# Contacts of a nanobody with the STAS/SEC14 domain-containing protein of Adhaeribacter

## The site and the starting contacts

W134 is the only tryptophan on the target surface considered here. It sits on a helix with E130, close to a mostly nonpolar site built from strand residues M123, I124 and F125, helix residues Y104, H107 and L111, and loop residues such as I95, F98, L140 and L142. The target is a STAS/SEC14 domain-containing protein from Adhaeribacter, and the binder is a nanobody. Both are numbered sequentially along the chains shown, not by an antibody scheme.

Target sequence: MIPLELTCQNEFVRVETNFDYNYVKITWLQPPSSEIYKRESLAFTHFAIKNNLNNILIDVRERSSLKTIDQDWLVYELFPLFKNRSIRFAYLISIDDFNIMDTYKIHDYILTNPEYNKHVAGMIFLDEAEAQNWLLEIGLYL

Starting binder sequence: QVQLVETGGGLVQPGGSLRLSCTASGFTFSSYLMTWYRQAPGKQRELVAVISSSGSKTNYTDSVRGRFTISRDNTKNMVYLQMNSLKPEDTAVYYCNVNFTSSWGQGTQVTVSS

Structures and outcomes alike are computed, each effect being read from how a structure prediction model scores the interfaces; nothing is measured, and whether any design binds is unknown.

In the starting model, binder CDR1 reaches the target's C-terminal loop: F27 packs on L142, T28 hydrogen-bonds to the backbone of L140, and Y32 lies against M123, Y141 and L142. CDR2 covers I95 and places S53 within hydrogen-bonding reach of E130. CDR3 meets the strand residues through N99 and F100. This design is the first template.

## CDR3 position 100 and the surrounding loops

The first variant combines K57L in CDR2 with F100R in CDR3. In the template, K57 packs on target I95, and F100 on target I100, Y104 and I124. Bottom line on K57L with F100R: poorer predicted binding. Neither new side chain is placed reliably. R100 brings a charge to a largely nonpolar patch, which may contribute, but the edits are not separated. The template stays.

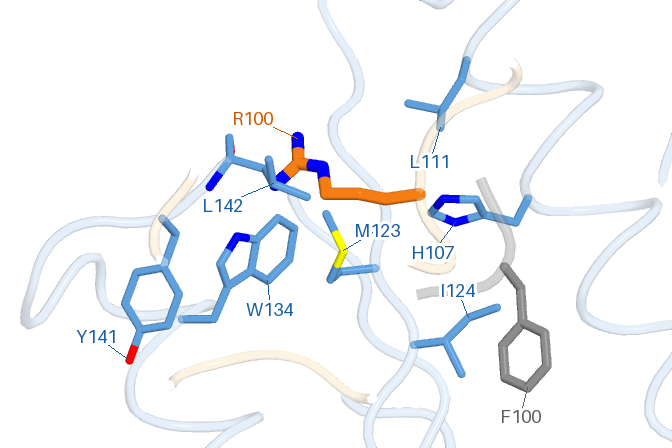
F100R beside target residues M123, I124 and W134, with the old side chain in gray, the new one in orange and the target in blue, the variant laid onto the earlier design's pose. Only one of the repeated predictions is pictured each time, with dashes for its possible hydrogen bonds; the discussion ignores those that don't recur across predictions.

The next variant carries Y32G in CDR1 and V50W in CDR2. Y32 packs on target M123, Y141 and L142 and hydrogen-bonds to the backbone of L142; V50 packs on I95. The predicted grip of this variant on the target loosens greatly. The model gives no dependable position for either residue. Glycine cannot replace the aromatic contacts of Y32, a probable part of the loss. The template is unchanged.

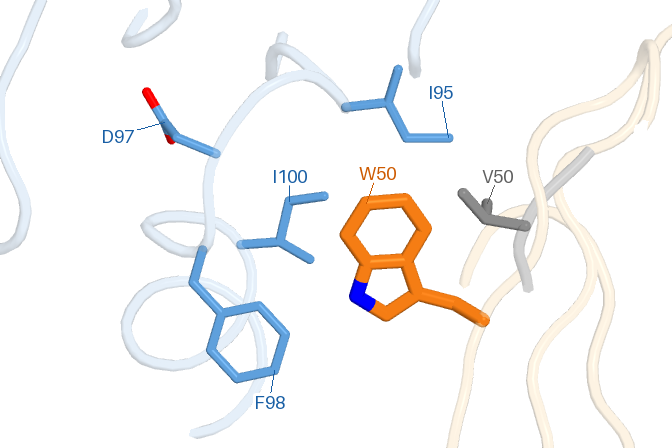
V50W beside target residues I95, F98 and I100.

A triple variant joins L33D in CDR1 to N99Y and S102L in CDR3. L33 packs on target L126, N99 packs on M123 and hydrogen-bonds to the backbone of I124, and S102 only grazes D108. In this model, the three edits appear to leave the binder far worse at binding the target. Their new contacts cannot be read with confidence. An acid in place of L33, next to a leucine, is a plausible contributor. None of the three is kept.

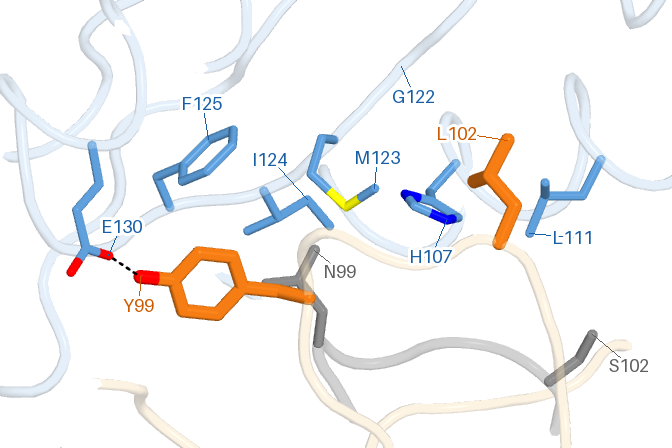
N99Y and S102L near target residues L111, M123 and I124.

F100G then stands alone. The phenylalanine it removes packs on target I100, Y104 and I124. Summed up in a word, the predicted effect of F100G is: better. G100 makes only light contact with H107, L111, G122 and M123, while binder Y32 now also packs on W134. The smaller residue may let the rest of the interface settle more favorably. F100G is carried forward in the new template.

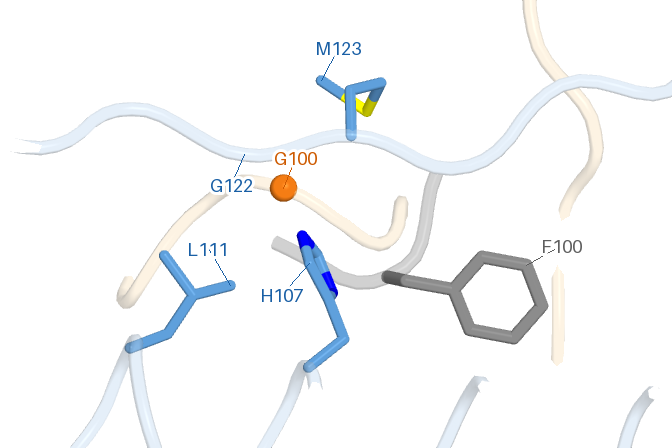
F100G beside target residues H107, L111, G122 and M123, with the old binder laid onto the new pose.

## CDR1 and CDR3 against the strand residues

The next variant holds F27K in CDR1, T58G in CDR2 and N99Y in CDR3. In the current template F27 packs on target L142, T58 brushes I95, and N99 packs on Y104 and I124. With F27K, T58G and N99Y tried together, binding to the target drops sharply, per model. The replacements have no well-defined contacts. Putting a charged lysine where F27 meets a leucine is a likely handicap, though not one isolated here. The template holds.

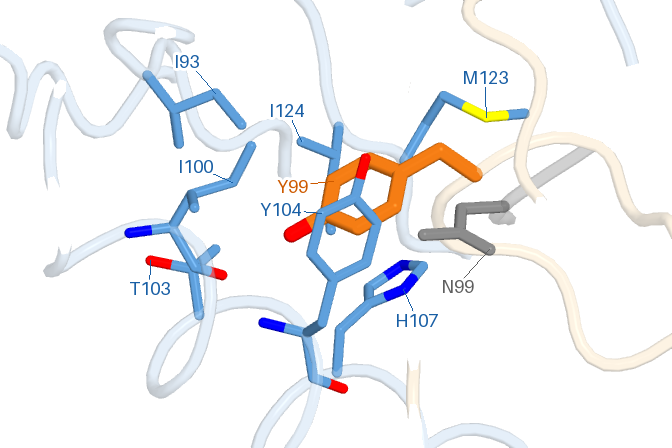
N99Y near target residues I100, Y104 and I124, the variant laid onto the earlier design's pose.

S31H in CDR1 is paired with N99L in CDR3. S31 lightly touches target E130; N99 packs on Y104 and I124. Bottom line on S31H with N99L: poorer binding is predicted. The poses of both new residues are uncertain, so the contacts do not say which edit matters. Neither is retained.

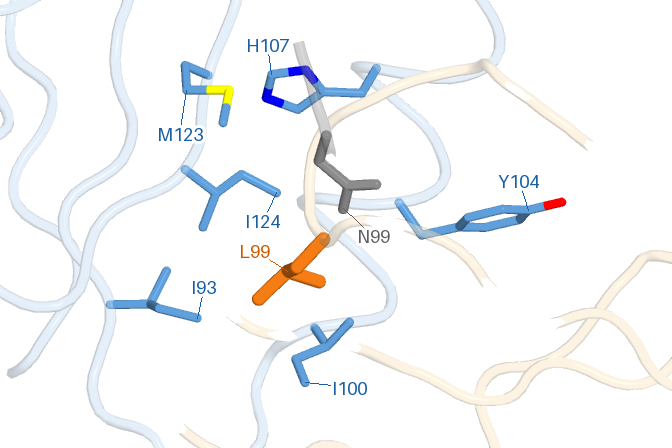
N99L near target residues I100, Y104 and I124.

S102G is tested alone in CDR3, where S102 has a slight contact with target L111. The modelled grip of the S102G variant on the target loosens. G102 keeps the same slight contact, so the contacts leave the result unexplained. S102 remains in the template.

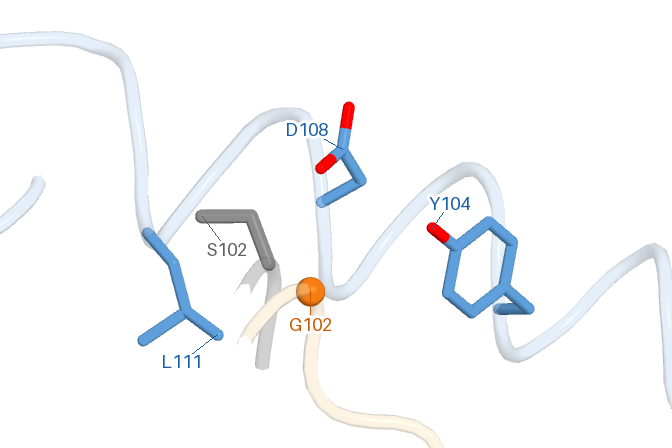
S102G beside target residues Y104, D108 and L111, with the old binder laid onto the new pose.

Two CDR1 edits follow, F27I and L33F. F27 packs on target L142, and L33 on I124, F125 and L126. In this model, the pair appears to leave the binder worse at binding the target. F33 keeps all three contacts, but I27 merely skims L142. Elsewhere Y32 loses F125 and W134, and S53 loses its hydrogen bond to E130; binder T101 gains M123. The smaller, non-aromatic I27 probably covers L142 less well. The template stands.

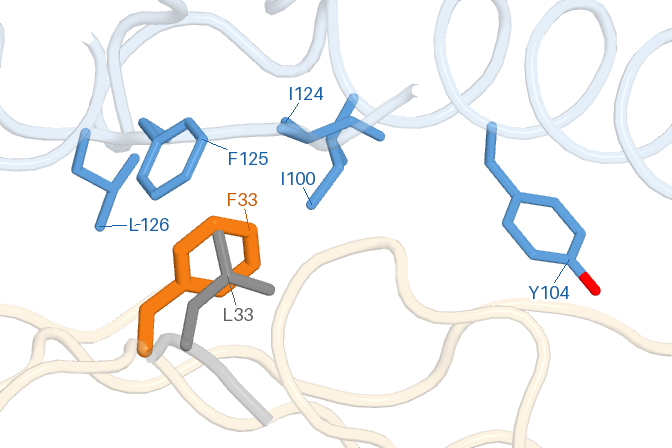
L33F beside target residues I124, F125 and L126.

## CDR2 near E130 and I95, with CDR3 alongside

S53Y and N59K both fall in CDR2. S53 hydrogen-bonds to target E130, and N59 to the backbone of I95. In a word, the predicted effect of S53Y with N59K is: worse, and by a wide margin. Neither replacement has a trustworthy pose. Both are larger than the residues they replace, which may disturb these polar contacts. Both are dropped.

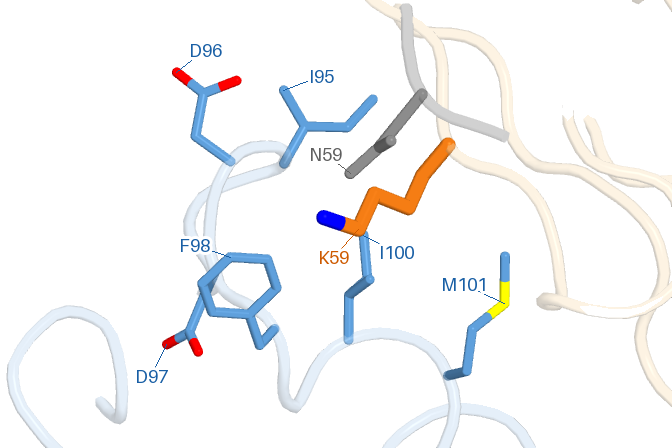
N59K near target residues I95, D96 and F98.

S53K in CDR2 comes with N99F in CDR3. The template has S53 hydrogen-bonded to target E130 and N99 packed on Y104 and I124. With S53K and N99F tried together, binding to the target falls steeply, per model. No firm contacts emerge for K53 or F99. Opposite charge to E130 evidently does not rescue the pair, but the source of the loss is unresolved. The template persists.

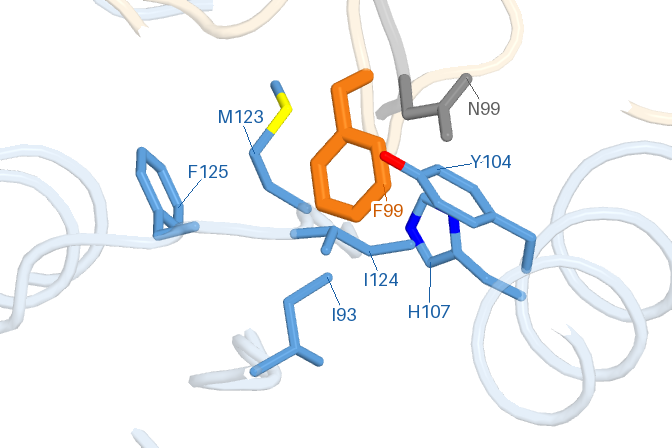
N99F near target residues Y104, M123 and I124, the variant laid onto the earlier design's pose.

N99Y now appears by itself, replacing the asparagine that packs on target Y104 and I124. Bottom line on N99Y: much poorer predicted binding. The new tyrosine's position is unclear, but with no other edit present the loss belongs to this one. The bulk of the aromatic ring is a reasonable suspect. N99 stays.

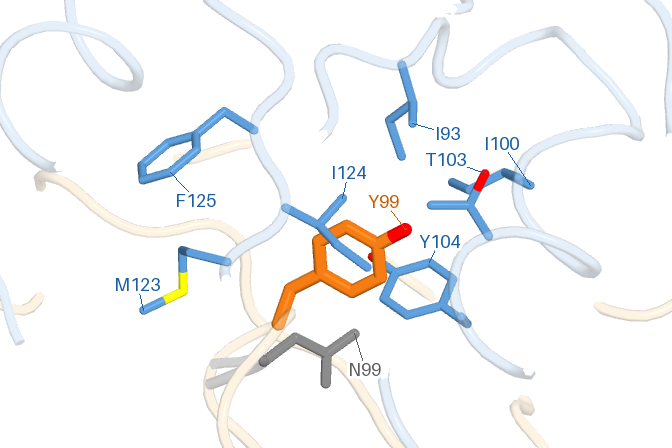
N99Y near target residues Y104, M123 and I124, the variant laid onto the earlier design's pose.

F27L in CDR1 is joined to G100I in CDR3. F27 packs on target L142, and G100 lightly meets H107, L111, G122 and M123. The predicted grip of this variant on the target loosens markedly. The model fixes neither new side chain with confidence. Added bulk at position 100 may be unwelcome, in keeping with the gain from F100G, though F27L could also contribute. G100 and F27 are kept.

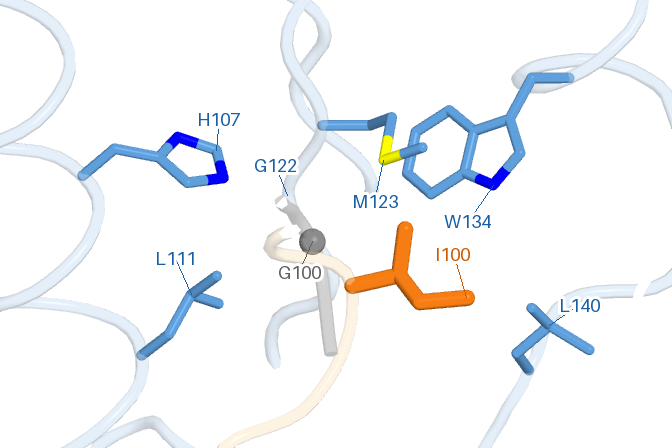
G100I beside target residues H107, L111, M123 and W134.

K57R is a single CDR2 edit at a lysine that packs on target I95. In this model, K57R appears to leave the binder worse at binding the target. R57 still packs on I95 and adds a salt bridge with D96, but S53 loses its hydrogen bond to E130. The new charge pair may not repay that loss. K57 stays in the template.

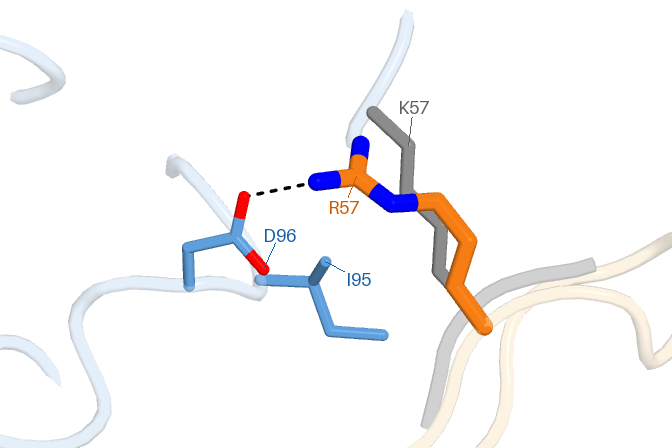
K57R beside target residues I95 and D96.

The same K57R edit returns with V50I, also in CDR2, and N99P in CDR3. V50 and K57 both pack on target I95; N99 packs on Y104 and I124. In a word, the predicted effect of the trio is: better. I50 reaches F98 as well as I95, R57 stays on I95, and P99 packs on I100 and I124. Binder L47 gains I100, S102 gains L111, and binder W104 gains target Y104. The wider nonpolar contact plausibly helps, but no single edit can claim the gain. All three join F100G in the new template.

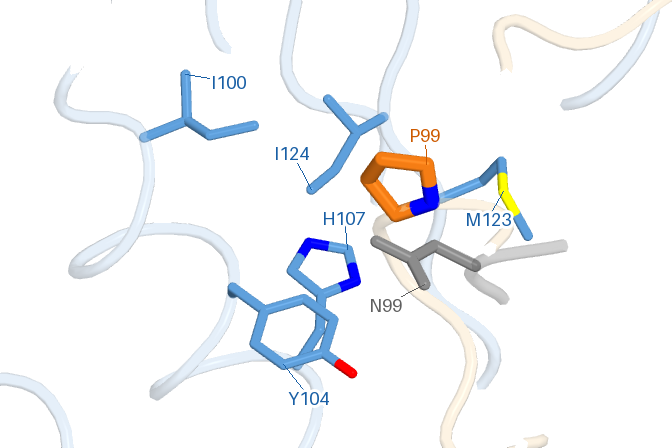
N99P beside target residues I100, Y104 and I124.

## CDR3 positions 101 and 102, with CDR1 and CDR2

T28L in CDR1 is combined with T101S in CDR3. T28 lightly touches target L140 and Y141, while T101 packs on M123 and L142. With T28L and T101S tried together, binding to the target drops, per model. L28 finds no lasting contact and S101 only brushes M123, although L33 gains I124. The smaller serine offers less nonpolar surface, a possible factor. Neither edit is adopted.

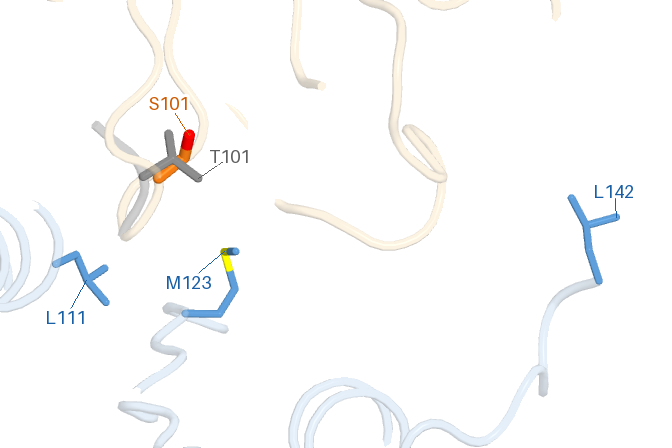
T101S beside target residues L111, M123 and L142.

The next variant combines F27N in CDR1 with S52E and R57F in CDR2. F27 packs on target L142, S52 grazes L126, and R57 packs on I95. Bottom line on F27N, S52E and R57F: far poorer predicted binding. None of the three is confidently placed. N27 is polar where a nonpolar ring met L142, which may account for part of the loss. The template remains.

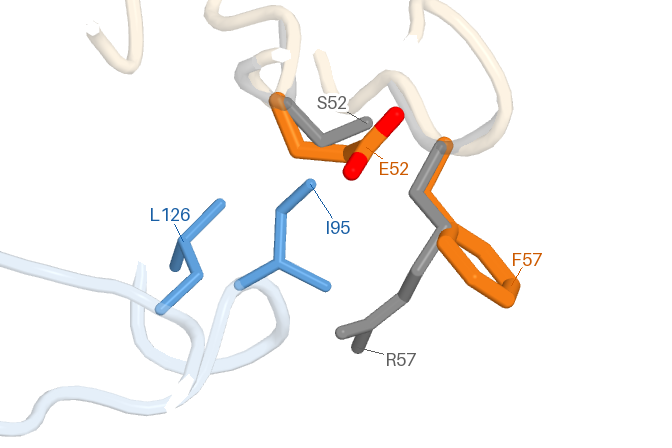
S52E and R57F near target residues L126 and I95, the variant laid onto the earlier design's pose.

T101S and S102G come together in CDR3. T101 packs on target M123 and L142, and S102 on L111. The predicted grip of this variant on the target tightens. Yet S101 touches M123 only lightly, as G102 does L111, so the listed contacts do not explain the gain. Both edits are carried forward.

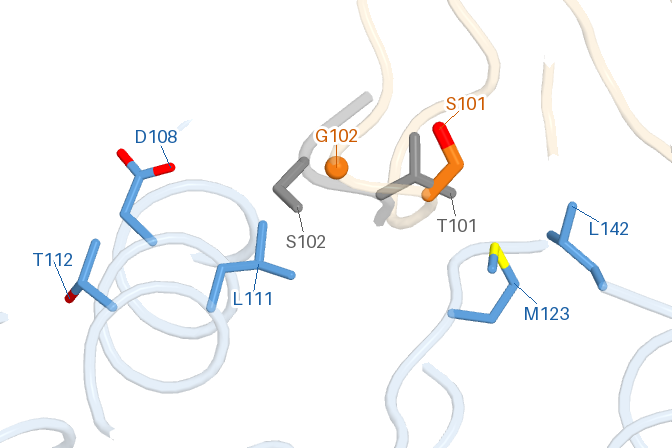
T101S and S102G beside target residues L111, M123 and L142.

## The complete interface and what it favors

This last variant is the overall best, predicted to bind far better than the starting design, with moderate confidence in its modelled interface. It carries V50I, K57R, N99P, F100G, T101S and S102G.

Final binder sequence: QVQLVETGGGLVQPGGSLRLSCTASGFTFSSYLMTWYRQAPGKQRELVAIISSSGSRTNYTDSVRGRFTISRDNTKNMVYLQMNSLKPEDTAVYYCNVPGSGSWGQGTQVTVSS

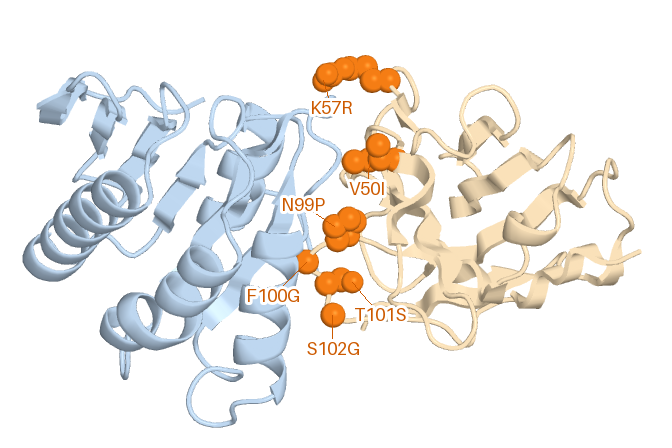
The whole final complex, with the target in pale blue, the binder in pale orange and the side chains that differ from the start as orange spheres.

The predictions favor a binder whose CDR1 is nonpolar and aromatic. F27 covers target L142, Y32 spans F125, W134 and L142, and L33 meets I124, F125 and L126. Every variant that replaces one of these residues scores worse, though always with other edits present.

Around target I95 and F98, the predictions favor L47 and a branched aliphatic residue at position 50, with I50 part of a successful trio. Position 57 accepts arginine in that trio, although K57R alone is unfavorable. N59, bonded to the backbone of I95, and S53, bonded to E130, are best left as small polar residues; larger replacements appear only in failing pairs.

In CDR3, position 100 favors glycine, the clearest single-edit gain. Position 99 disfavors tyrosine, even alone; leucine and phenylalanine also fail in pairs, while proline succeeds alongside V50I and K57R. Positions 101 and 102 depend on context: S102G is unfavorable alone in an earlier template, and T101S is unfavorable with T28L, yet the two together are favored in the last one. The main things to avoid are bulk at position 100, an aromatic ring at position 99 and, more tentatively, charge where CDR1 meets the target's nonpolar residues.